# Designing a nanobody against a Marinospirillum hydrolase

A phenylalanine in a surface loop marks this site on the HAD-IA family hydrolase from Marinospirillum sp. Around it lie acidic residues and a helix bearing tyrosine and histidine. The binder is a nanobody (VHH), and both chains are numbered sequentially, without antibody conventions. All structures and outcomes here are computed, and none is measured.

Target: MHRIQLIIFDLDGTLLDTAPEVTLAANDALEEAGLRAISLEQTRQWVGRGAENFLEKALEFSAGQKKVVFAELLARFYYFYEKYSGTRSYLYPSAKEVVQYFHQQGKRLAVLTNKFKAGADKTLQAHGLYDYFDEVLGGDSFADKKPNPVGVHYLLDKYRVAPDEVLFLGDSSHDVQTAHQAGVKVWVFPHGYNHGEPLAASNPDRILTGFDELLQRL

Starting design: QVQLVETGGGLVQAGGSLRLSCAASGNISNIERMGWFRQAPGKQRELVAAIFDTGFLSYADSVKGRFTISRDNTKGSVYLQMNSLKPEDTAVYYCAAALLIERHRTETYWGRGTQVTVSS

Predicted starting complex, target first:
């Protein structure tokens, strides 16, 4: 930990359980289109690759034989998603305390999420986390999302840090792949969203039981 | 406020080249990044290339090796050199600038767009 200068956090499934507000946003958009609702559990299975990917899966389940203009549904989903961001989400235990600790230690802190930036900013503000972060990067910040390492490469360049000075904290195989491609250390939490797949199969550097274990190691 | 004006679009045969230009005017001192988006009929607008205030460059995988973004700091202009064009590159291309308004929050300004049509 003393060598680490930059800590990168995933948002959904890492710092915050946001599936309830994503579900509300999806269901308002689907209901406007006359489509059946999705469940919270379906949302937990489908989040993590960005809003378009999530909504494609939701539409595939919900549409039946109905024809829907995807671009219009996506616009409505973004409207509701931004509206509900930060309203039906909760911090995982000790997540804020870990962020506060690293901030107090003078570490640079960044969020790298496949969630669109406006929603990420709003969610972090609602939970009192926003001001701890030096950077918040969303799925719309670059042409490619995780697992593409571009977000990590940007942060290395911006803060003039070496890959061995970086810790990536996430909850999914996409976070592990992102970190591996960028050559940075990655620790993951099982409390988030990994599409029903075992995290160990992605070969993270460490699997923590939660942020409480991380605090004990500090 | 920032105003963005795109030029350089047109009709070109597959394998050809075009160079897009974007002139920024107004209060341009706080631009964190500038870039090019494109939108084909019936598709979502997608980011094609971006240049950050740090000099960092980002490209969509679909255009890497064929497109080059650059900036003329003396004119505040951003360019997209598009080589080896394919019919699937046909779209309206938009210049965009993200202005830093606080810490790391940005507001995005858009140009009117310029049509690029690549015939087979």
């Amino acid at each position: 930990m003393h060598r680490i200068q930059l800590i990168i956090f995933d948002l959904d499934g890492t710092l915050l359980d946001t599936a309830p507000e994503v579900t509300l946003a999806a269901n308002d958009a689907l209901e406007e289109a006359g489509l059946r609702a999705i469940s919270l559990e379906q949302t937990r299975q489908w989040v993590g690759r960005g809003a378009e990917n999530f909504l494609e899966k939701a539409l595939e389940f919900s549409a039946g034989q109905k024809k829907v203009v995807f671009a219009e549904l996506l616009a409505r989903f973004y409207y509701f998603y931004e509206k509900y961001s930060g309203t039906r989400s909760y911090l995982y235990p000790s997540a804020k305390e870990v962020v506060q600790y690293f901030h107090q230690q003078g570490k640079r802190l960044a969020v790298l999420t496949n969630k669109f930036k406006a929603g990420a900013d709003k969610t972090l503000q609602a939970h009192g986390l926003y001001d701890y972060f030096d950077e918040v990067l969303g799925g719309d910040s670059f042409a490619d999302k995780k697992p593409n390492p571009v977000g990590v490469h940007y942060l290395l360049d911006k803060y003039r840090v070496a890959p061995d000075e970086v810790l990536f904290l996430g909850d999914s195989s996409h976070d592990v792949q992102t970190a591996h491609q960028a050559g940075v250390k990655v620790w993951v939490f099982p409390h988030g969203y990994n599409h029903g797949e075992p995290l160990a199969a992605s070969n993270p550097d460490r699997i923590l039981t939660g942020f409480d274990e991380l605090l004990q190691r500090l | 406020q920032v105003q963005l004006v795109e030029t350089g679009g047109g009709l070109v045969q597959a394998g050809g080249s075009l160079r897009l230009s974007c002139a920024a005017s107004g209060n341009i001192s706080n631009i964190e990044r500038m870039g090019w988006f494109r939108q084909a009929p019936g598709k979502q607008r997608e980011l094609v290339a971006a240049i950050f205030d740090t000099g960092f460059l980002s490209y969509a995988d679909s255009v890497k090796g064929r497109f080059t973004i650059s900036r003329d700091n003396t004119k505040g202009s951003v360019y997209l050199q598009m080589n080896s064009l394919k019919p699937e590159d046909t779209a309206v291309y938009y210049c965009a600038a993200a202005l830093l308004i606080e810490r790391h929050r940005t507001e995005t300004y858009w140009g009117r767009g310029t049509q690029v049509t690549v015939s087979s």

Each candidate changes the working design, the best so far, and is compared with it.

## 1. E32Q

The binder's E32, in CDR1, lies near the target's E135, which is also negative. With E32Q in place, the binder is predicted to outbind the starting design, and this becomes the working design.

Q32 only grazes E135, while the binder's R33 and S58 gain hydrogen bonds to the backbone of the target's S141 and A143, respectively. Relief of repulsion probably lets the loops settle.

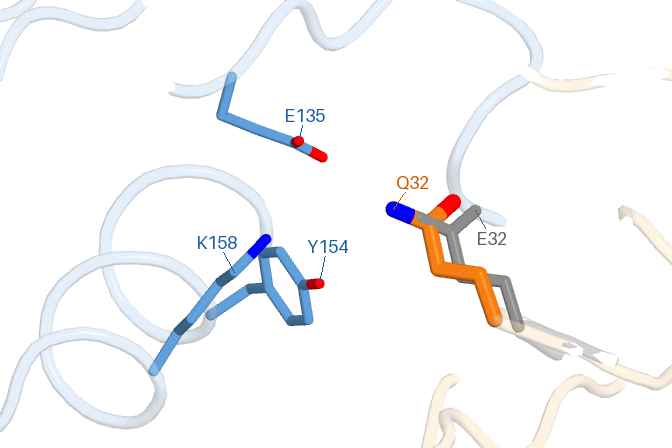
E32Q near the target's E135, Y154 and K158, with the old side chain gray, the new one orange and target residues blue. Here and below, any dashes link polar atoms that lie close in one sampled model; a bond that most other predictions lack is treated as absent in the text.

## 2. T106I

T106, in CDR3, only brushes the target's K117. Applied to the working design, T106I strongly disfavors predicted binding and is dropped.

The variant has no reliable pose. So slight a contact does not explain this, although the loop may need threonine's hydroxyl or smaller size.

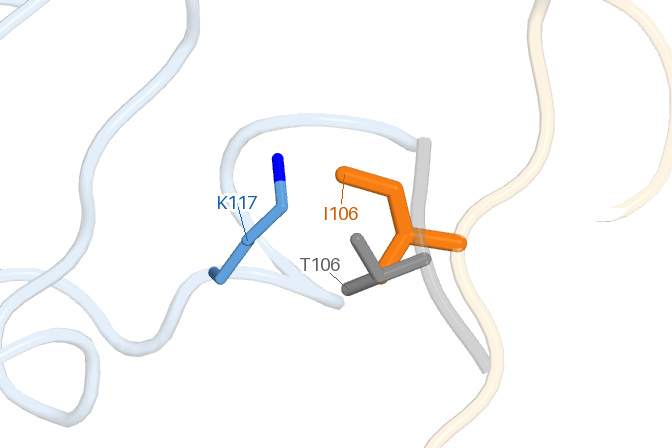
T106I, laid onto the earlier pose, beside the target's K117.

## 3. R105K

The backbone of R105, in CDR3, hydrogen-bonds to the target's Y130. Following R105K, the complex shows essentially unchanged predicted binding, so R105 stays.

K105 skims the target's D121, Q125 and Y130 without that bond, suggesting that neither the bond nor arginine is essential.

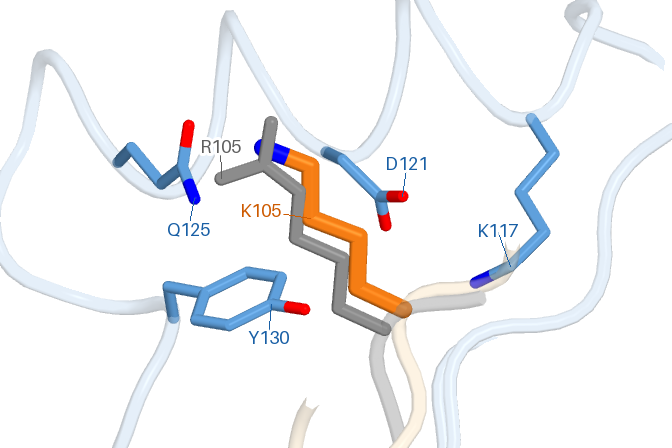
R105K near the target's K117, D121, Q125 and Y130.

## 4. R33N

R33, in CDR1, hydrogen-bonds to the backbone of the target's D140 and S141. Between R33N and the working design, the predicted advantage goes to the working design by a wide margin.

No dependable pose emerges. Asparagine is probably too short to reach this backbone, and it lacks a positive charge to complement the acidic loop.

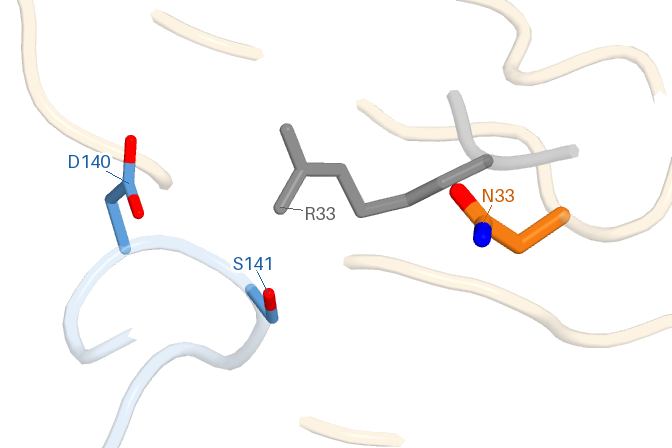
R33N beside the target's D140 and S141.

## 5. S58G/E102Q

S58, in CDR2, hydrogen-bonds to the backbone of the target's A143, while E102, in CDR3, grazes the target's Y130. With S58G/E102Q in place, the binder is predicted to fall far short of the working design, and both changes are discarded.

Its placement becomes uncertain. Glycine has no side chain to bond with and may loosen CDR2, but either change could be responsible.

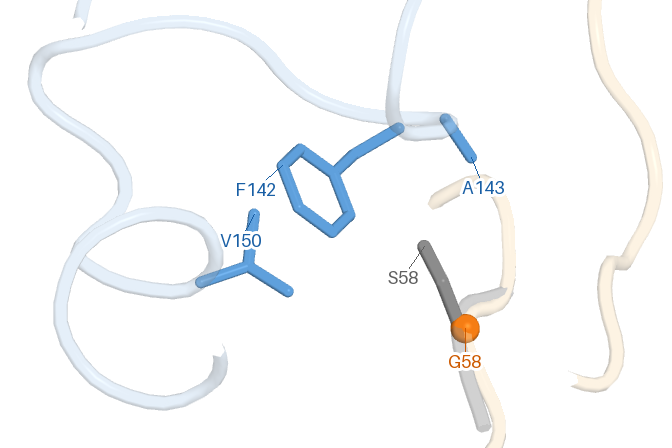
S58G, laid onto the earlier pose, near the target's F142, A143 and V150.

## 6. E102D/H104R

E102 again has only its light contact with Y130. Nearby, the binder's H104 packs against the target's Y130, D134, E135 and V136, and hydrogen-bonds with K117 and the backbone of Y130 and F133. Applied together, these changes disfavor predicted binding and are dropped.

D102 has no lasting contact. R104 gains a salt bridge to the target's D131 but loses K117, E135, V136 and the bond to Y130. The bridge may not repay these losses, though D102 could also contribute.

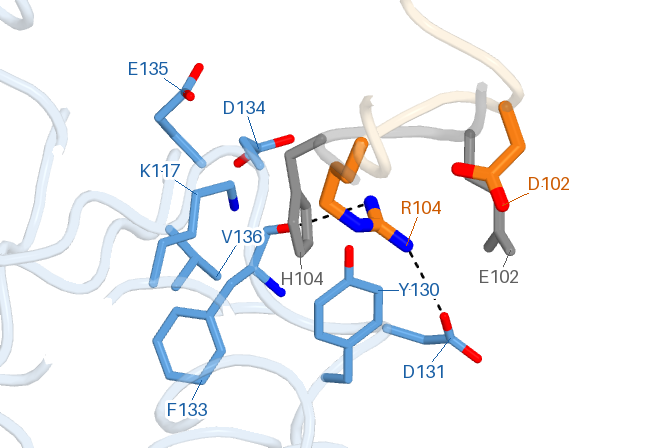
E102D/H104R with the target's K117, Y130, D131 and F133 through V136.

## 7. F56R/S58D

In CDR2, F56 rests against the target's F142, V150, H153, Y154 and D157, while S58 bonds to the A143 backbone. Following F56R/S58D, the complex shows severely impaired predicted binding, and the pair is set aside.

R56 forms a salt bridge with D157 but leaves F142 and V150. D58 keeps the A143 bond and packs against F142, and the binder's R105 loses its bond to Y130. Lost nonpolar packing is a plausible cause, but the changes are not separated here.

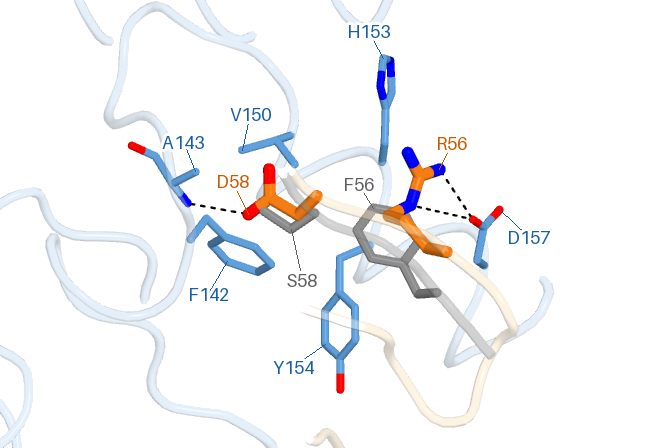
F56R/S58D with the target's F142, A143, V150, H153, Y154 and D157.

## 8. S58D

S58, bonded to the target's A143 backbone, now changes alone. Between S58D and the working design, the predicted advantage goes to the variant, which is carried forward.

D58 preserves the bond and packs against the target's F142, a contact that F56 gives up. A carboxylate accepts backbone hydrogen bonds well, which may explain the gain. This points to F56R as the liability in the previous pair.

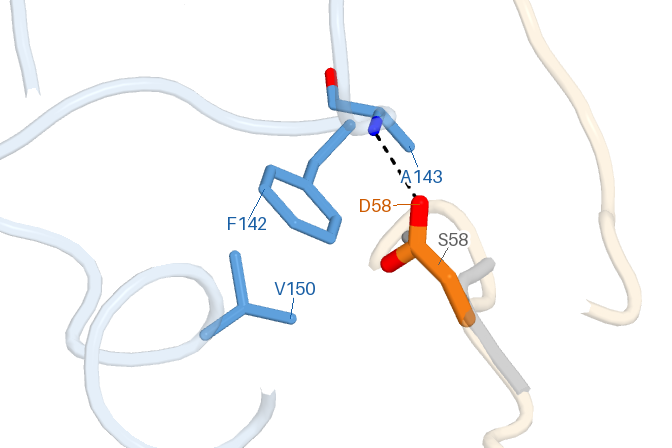
S58D beside the target's F142, A143 and V150.

## 9. Y59H/H104K

Y59, in CDR2, brushes the target's A143 and D144. H104 packs against Y130 and D134 through V136, and hydrogen-bonds with K117 and the F133 backbone. With Y59H/H104K in place, the binder is predicted to outbind the working design, and both changes are kept.

H59 remains peripheral. K104 retains its backbone bond to K117, bonds to the backbone of Y130 and F133, and packs against both. The binder's framework D61 gains packing against the target's D144 and a hydrogen bond to N148. Lysine's flexible, positive tip may suit those backbone oxygens, but neither change can be credited alone.

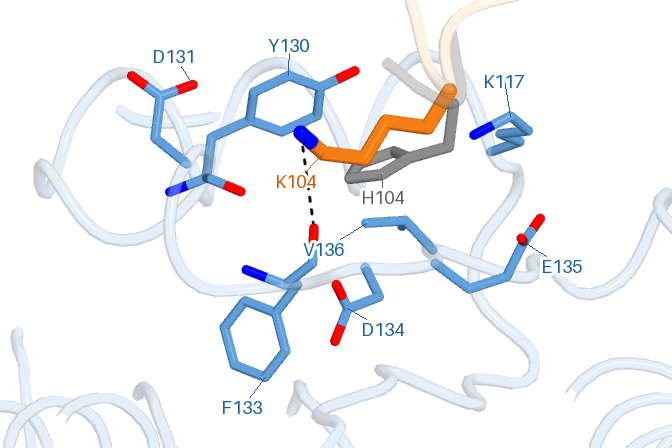
H104K among the target's K117, Y130, D131 and F133 through V136.

## 10. F56L/H59Y

F56 covers the target's V150, H153, Y154 and D157, while H59 skims A143 and D144. Applied to the working design, F56L/H59Y heavily disfavors predicted binding and is dropped.

No trustworthy pose results. The extensive contacts of F56 make its replacement the likelier cause, though this pair cannot establish that.

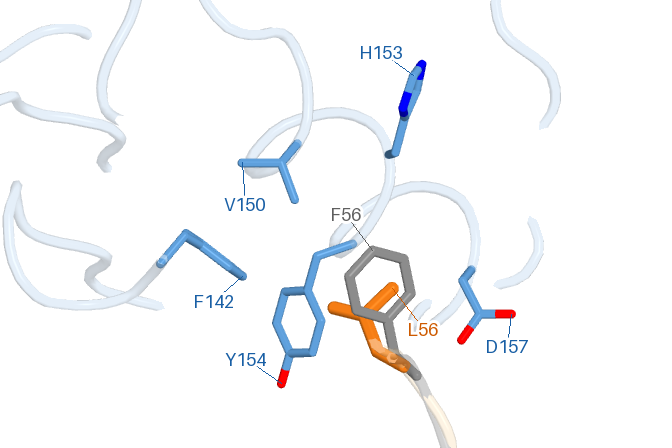
F56L, laid onto the earlier pose, with the target's F142, V150, H153, Y154 and D157.

## 11. F56R

F56, lying against that same target helix, now changes alone. Following F56R, the complex shows greatly impaired predicted binding, so F56 stays.

R56 keeps H153 and forms a salt bridge with D157, but loses V150 and Y154. The binder's Q32 and D53 gain hydrogen bonds to the target's Y154, and Q44 gains one to the A71 backbone, while D61 loses its bond to N148. The added polar contacts apparently cannot replace the ring's packing.

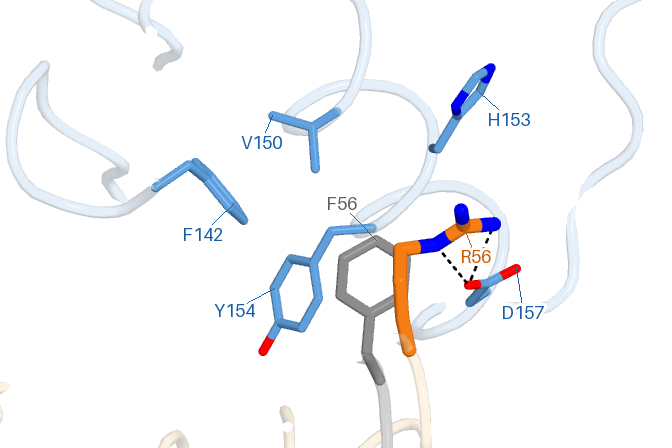
F56R with the target's F142, V150, H153, Y154 and D157.

## 12. F56L

Leucine alone replaces the F56 ring that covers V150, H153, Y154 and D157. Between F56L and the working design, the predicted advantage lies overwhelmingly with the working design.

Again the pose is uncertain, even with H59 retained. Hydrophobicity alone seems insufficient, and this surface probably needs a broad, flat ring.

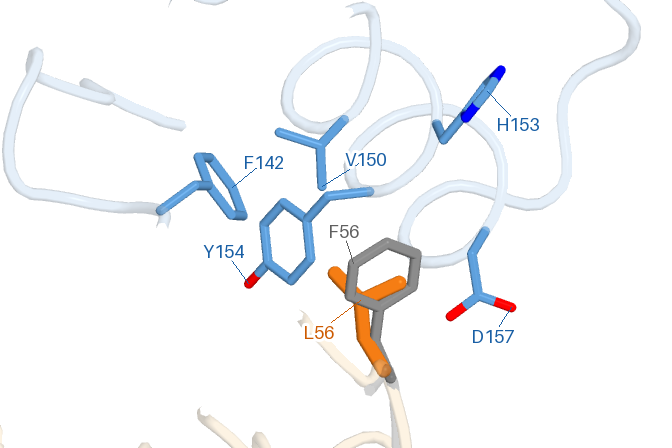
F56L, laid onto the earlier pose, near the target's F142, V150, H153, Y154 and D157.

## 13. F52V

F52, in CDR2, packs against the target's F142 and Y154. With F52V in place, the binder is predicted to underperform the working design badly, and the change is discarded.

V52 touches only Y154, the binder shifts, and K104 loses its bond to the target's K117. Valine is probably too small to span the aromatic rings.

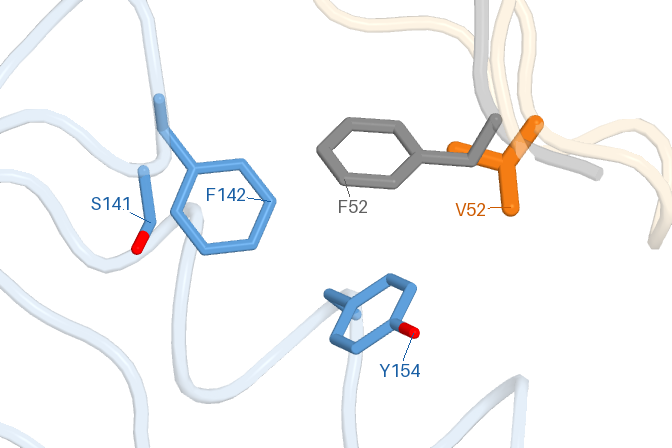
F52V beside the target's S141, F142 and Y154.

## 14. Q32D

Q32 lightly touches the target's E135. Applied to the working design, Q32D is roughly neutral for predicted binding, so Q32 stays.

D32 makes no persistent contact. Being shorter than the original glutamate, it may keep its charge away from E135.

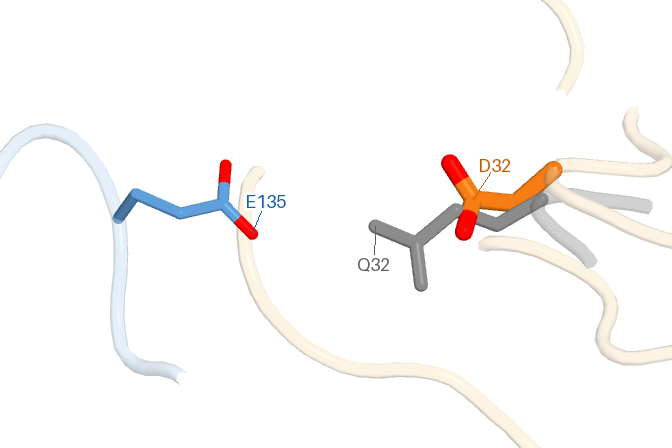
Q32D near the target's E135.

## 15. R103K

R103, in CDR3, now only grazes the target's D131 and F133. Following R103K, the complex shows little change in predicted binding, and R103 remains.

K103 has no stable contact, suggesting that this position contributes little to the present interface.

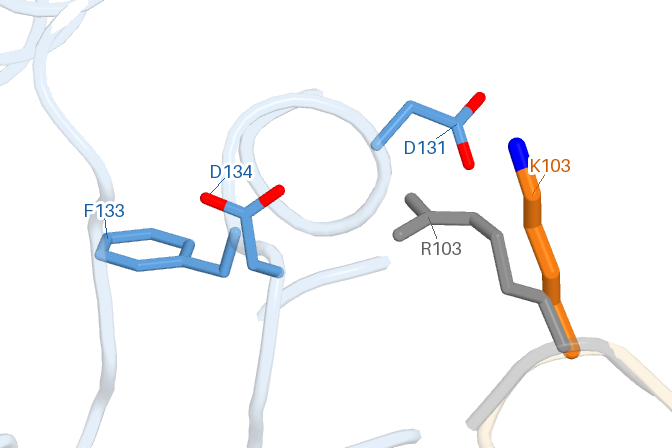
R103K near the target's D131, F133 and D134.

## 16. F52M

F52 spans the target's F142 and Y154. Between F52M and the working design, the predicted advantage goes decisively to the working design.

Like valine, methionine keeps Y154 but loses F142. A longer nonpolar chain apparently cannot substitute for the ring's shape.

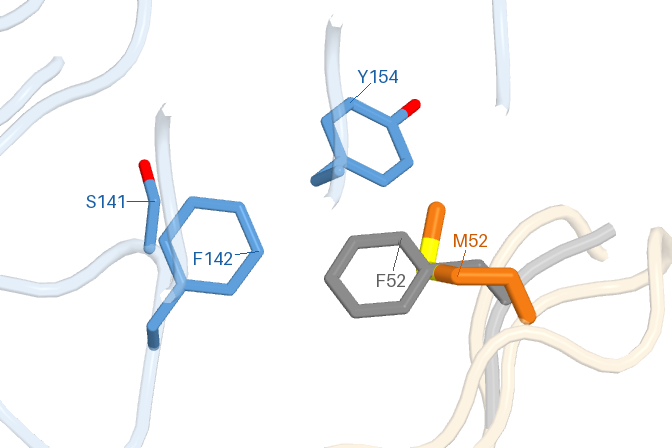
F52M beside the target's S141, F142 and Y154.

## 17. R105S

R105 now skims the target's D121, Q125 and Y130. With R105S in place, the binder is predicted to roughly match the working design, which is retained.

S105 brushes only Y130. Since both lysine and serine are tolerated, length and charge seem unimportant here.

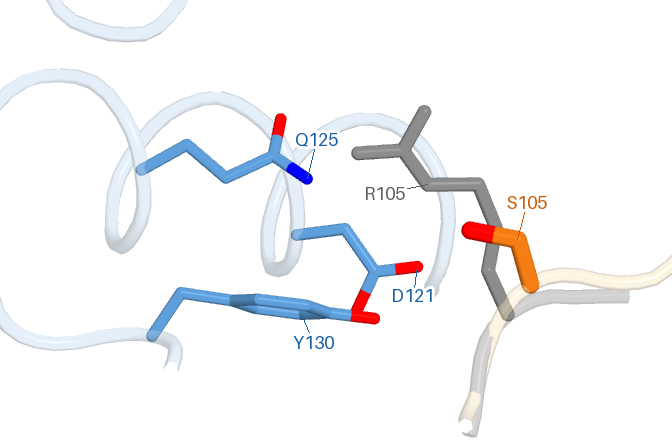
R105S near the target's D121, Q125 and Y130.

## What this target wants

The best design is candidate 9, carrying E32Q/S58D/Y59H/H104K. Its interface is modelled with confidence, and it is predicted to bind far better than the starting design.

Final design: QVQLVETGGGLVQAGGSLRLSCAASGNISNIQRMGWFRQAPGKQRELVAAIFDTGFLDHADSVKGRFTISRDNTKGSVYLQMNSLKPEDTAVYYCAAALLIERKRTETYWGRGTQVTVSS

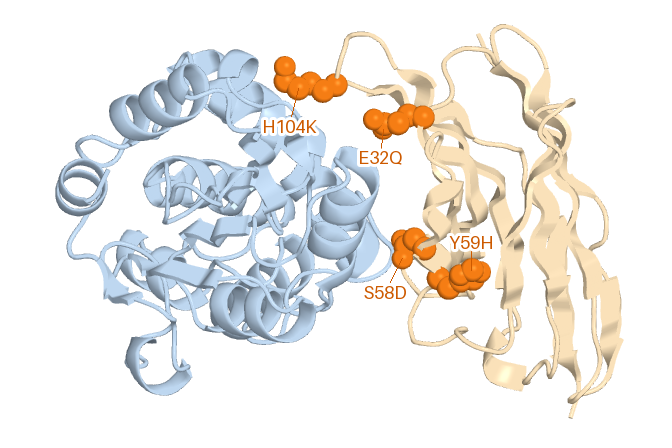
The whole final complex, with the target pale blue, the binder pale orange and side chains that differ from the start as orange spheres.

The predictions favor an aromatic core in CDR2, with the binder's F52 against the target's F142 and Y154, and F56 against V150, H153, Y154 and D157. Around it they favor side chains that bond to target backbone: R33 to D140 and S141, and D58 to A143. K104 does likewise with Y130 and F133, although its gain is shared with H59. The framework's L47, Q44 and D61 add contacts but remain untested.

The binder's positions 103 and 105 tolerate the changes tried, and position 32 accepts glutamine or aspartate. The predictions argue against glutamate at 32, asparagine at 33, isoleucine at 106 and replacing either phenylalanine with a nonaromatic side chain, even when, as at 56, the exchange brings a salt bridge.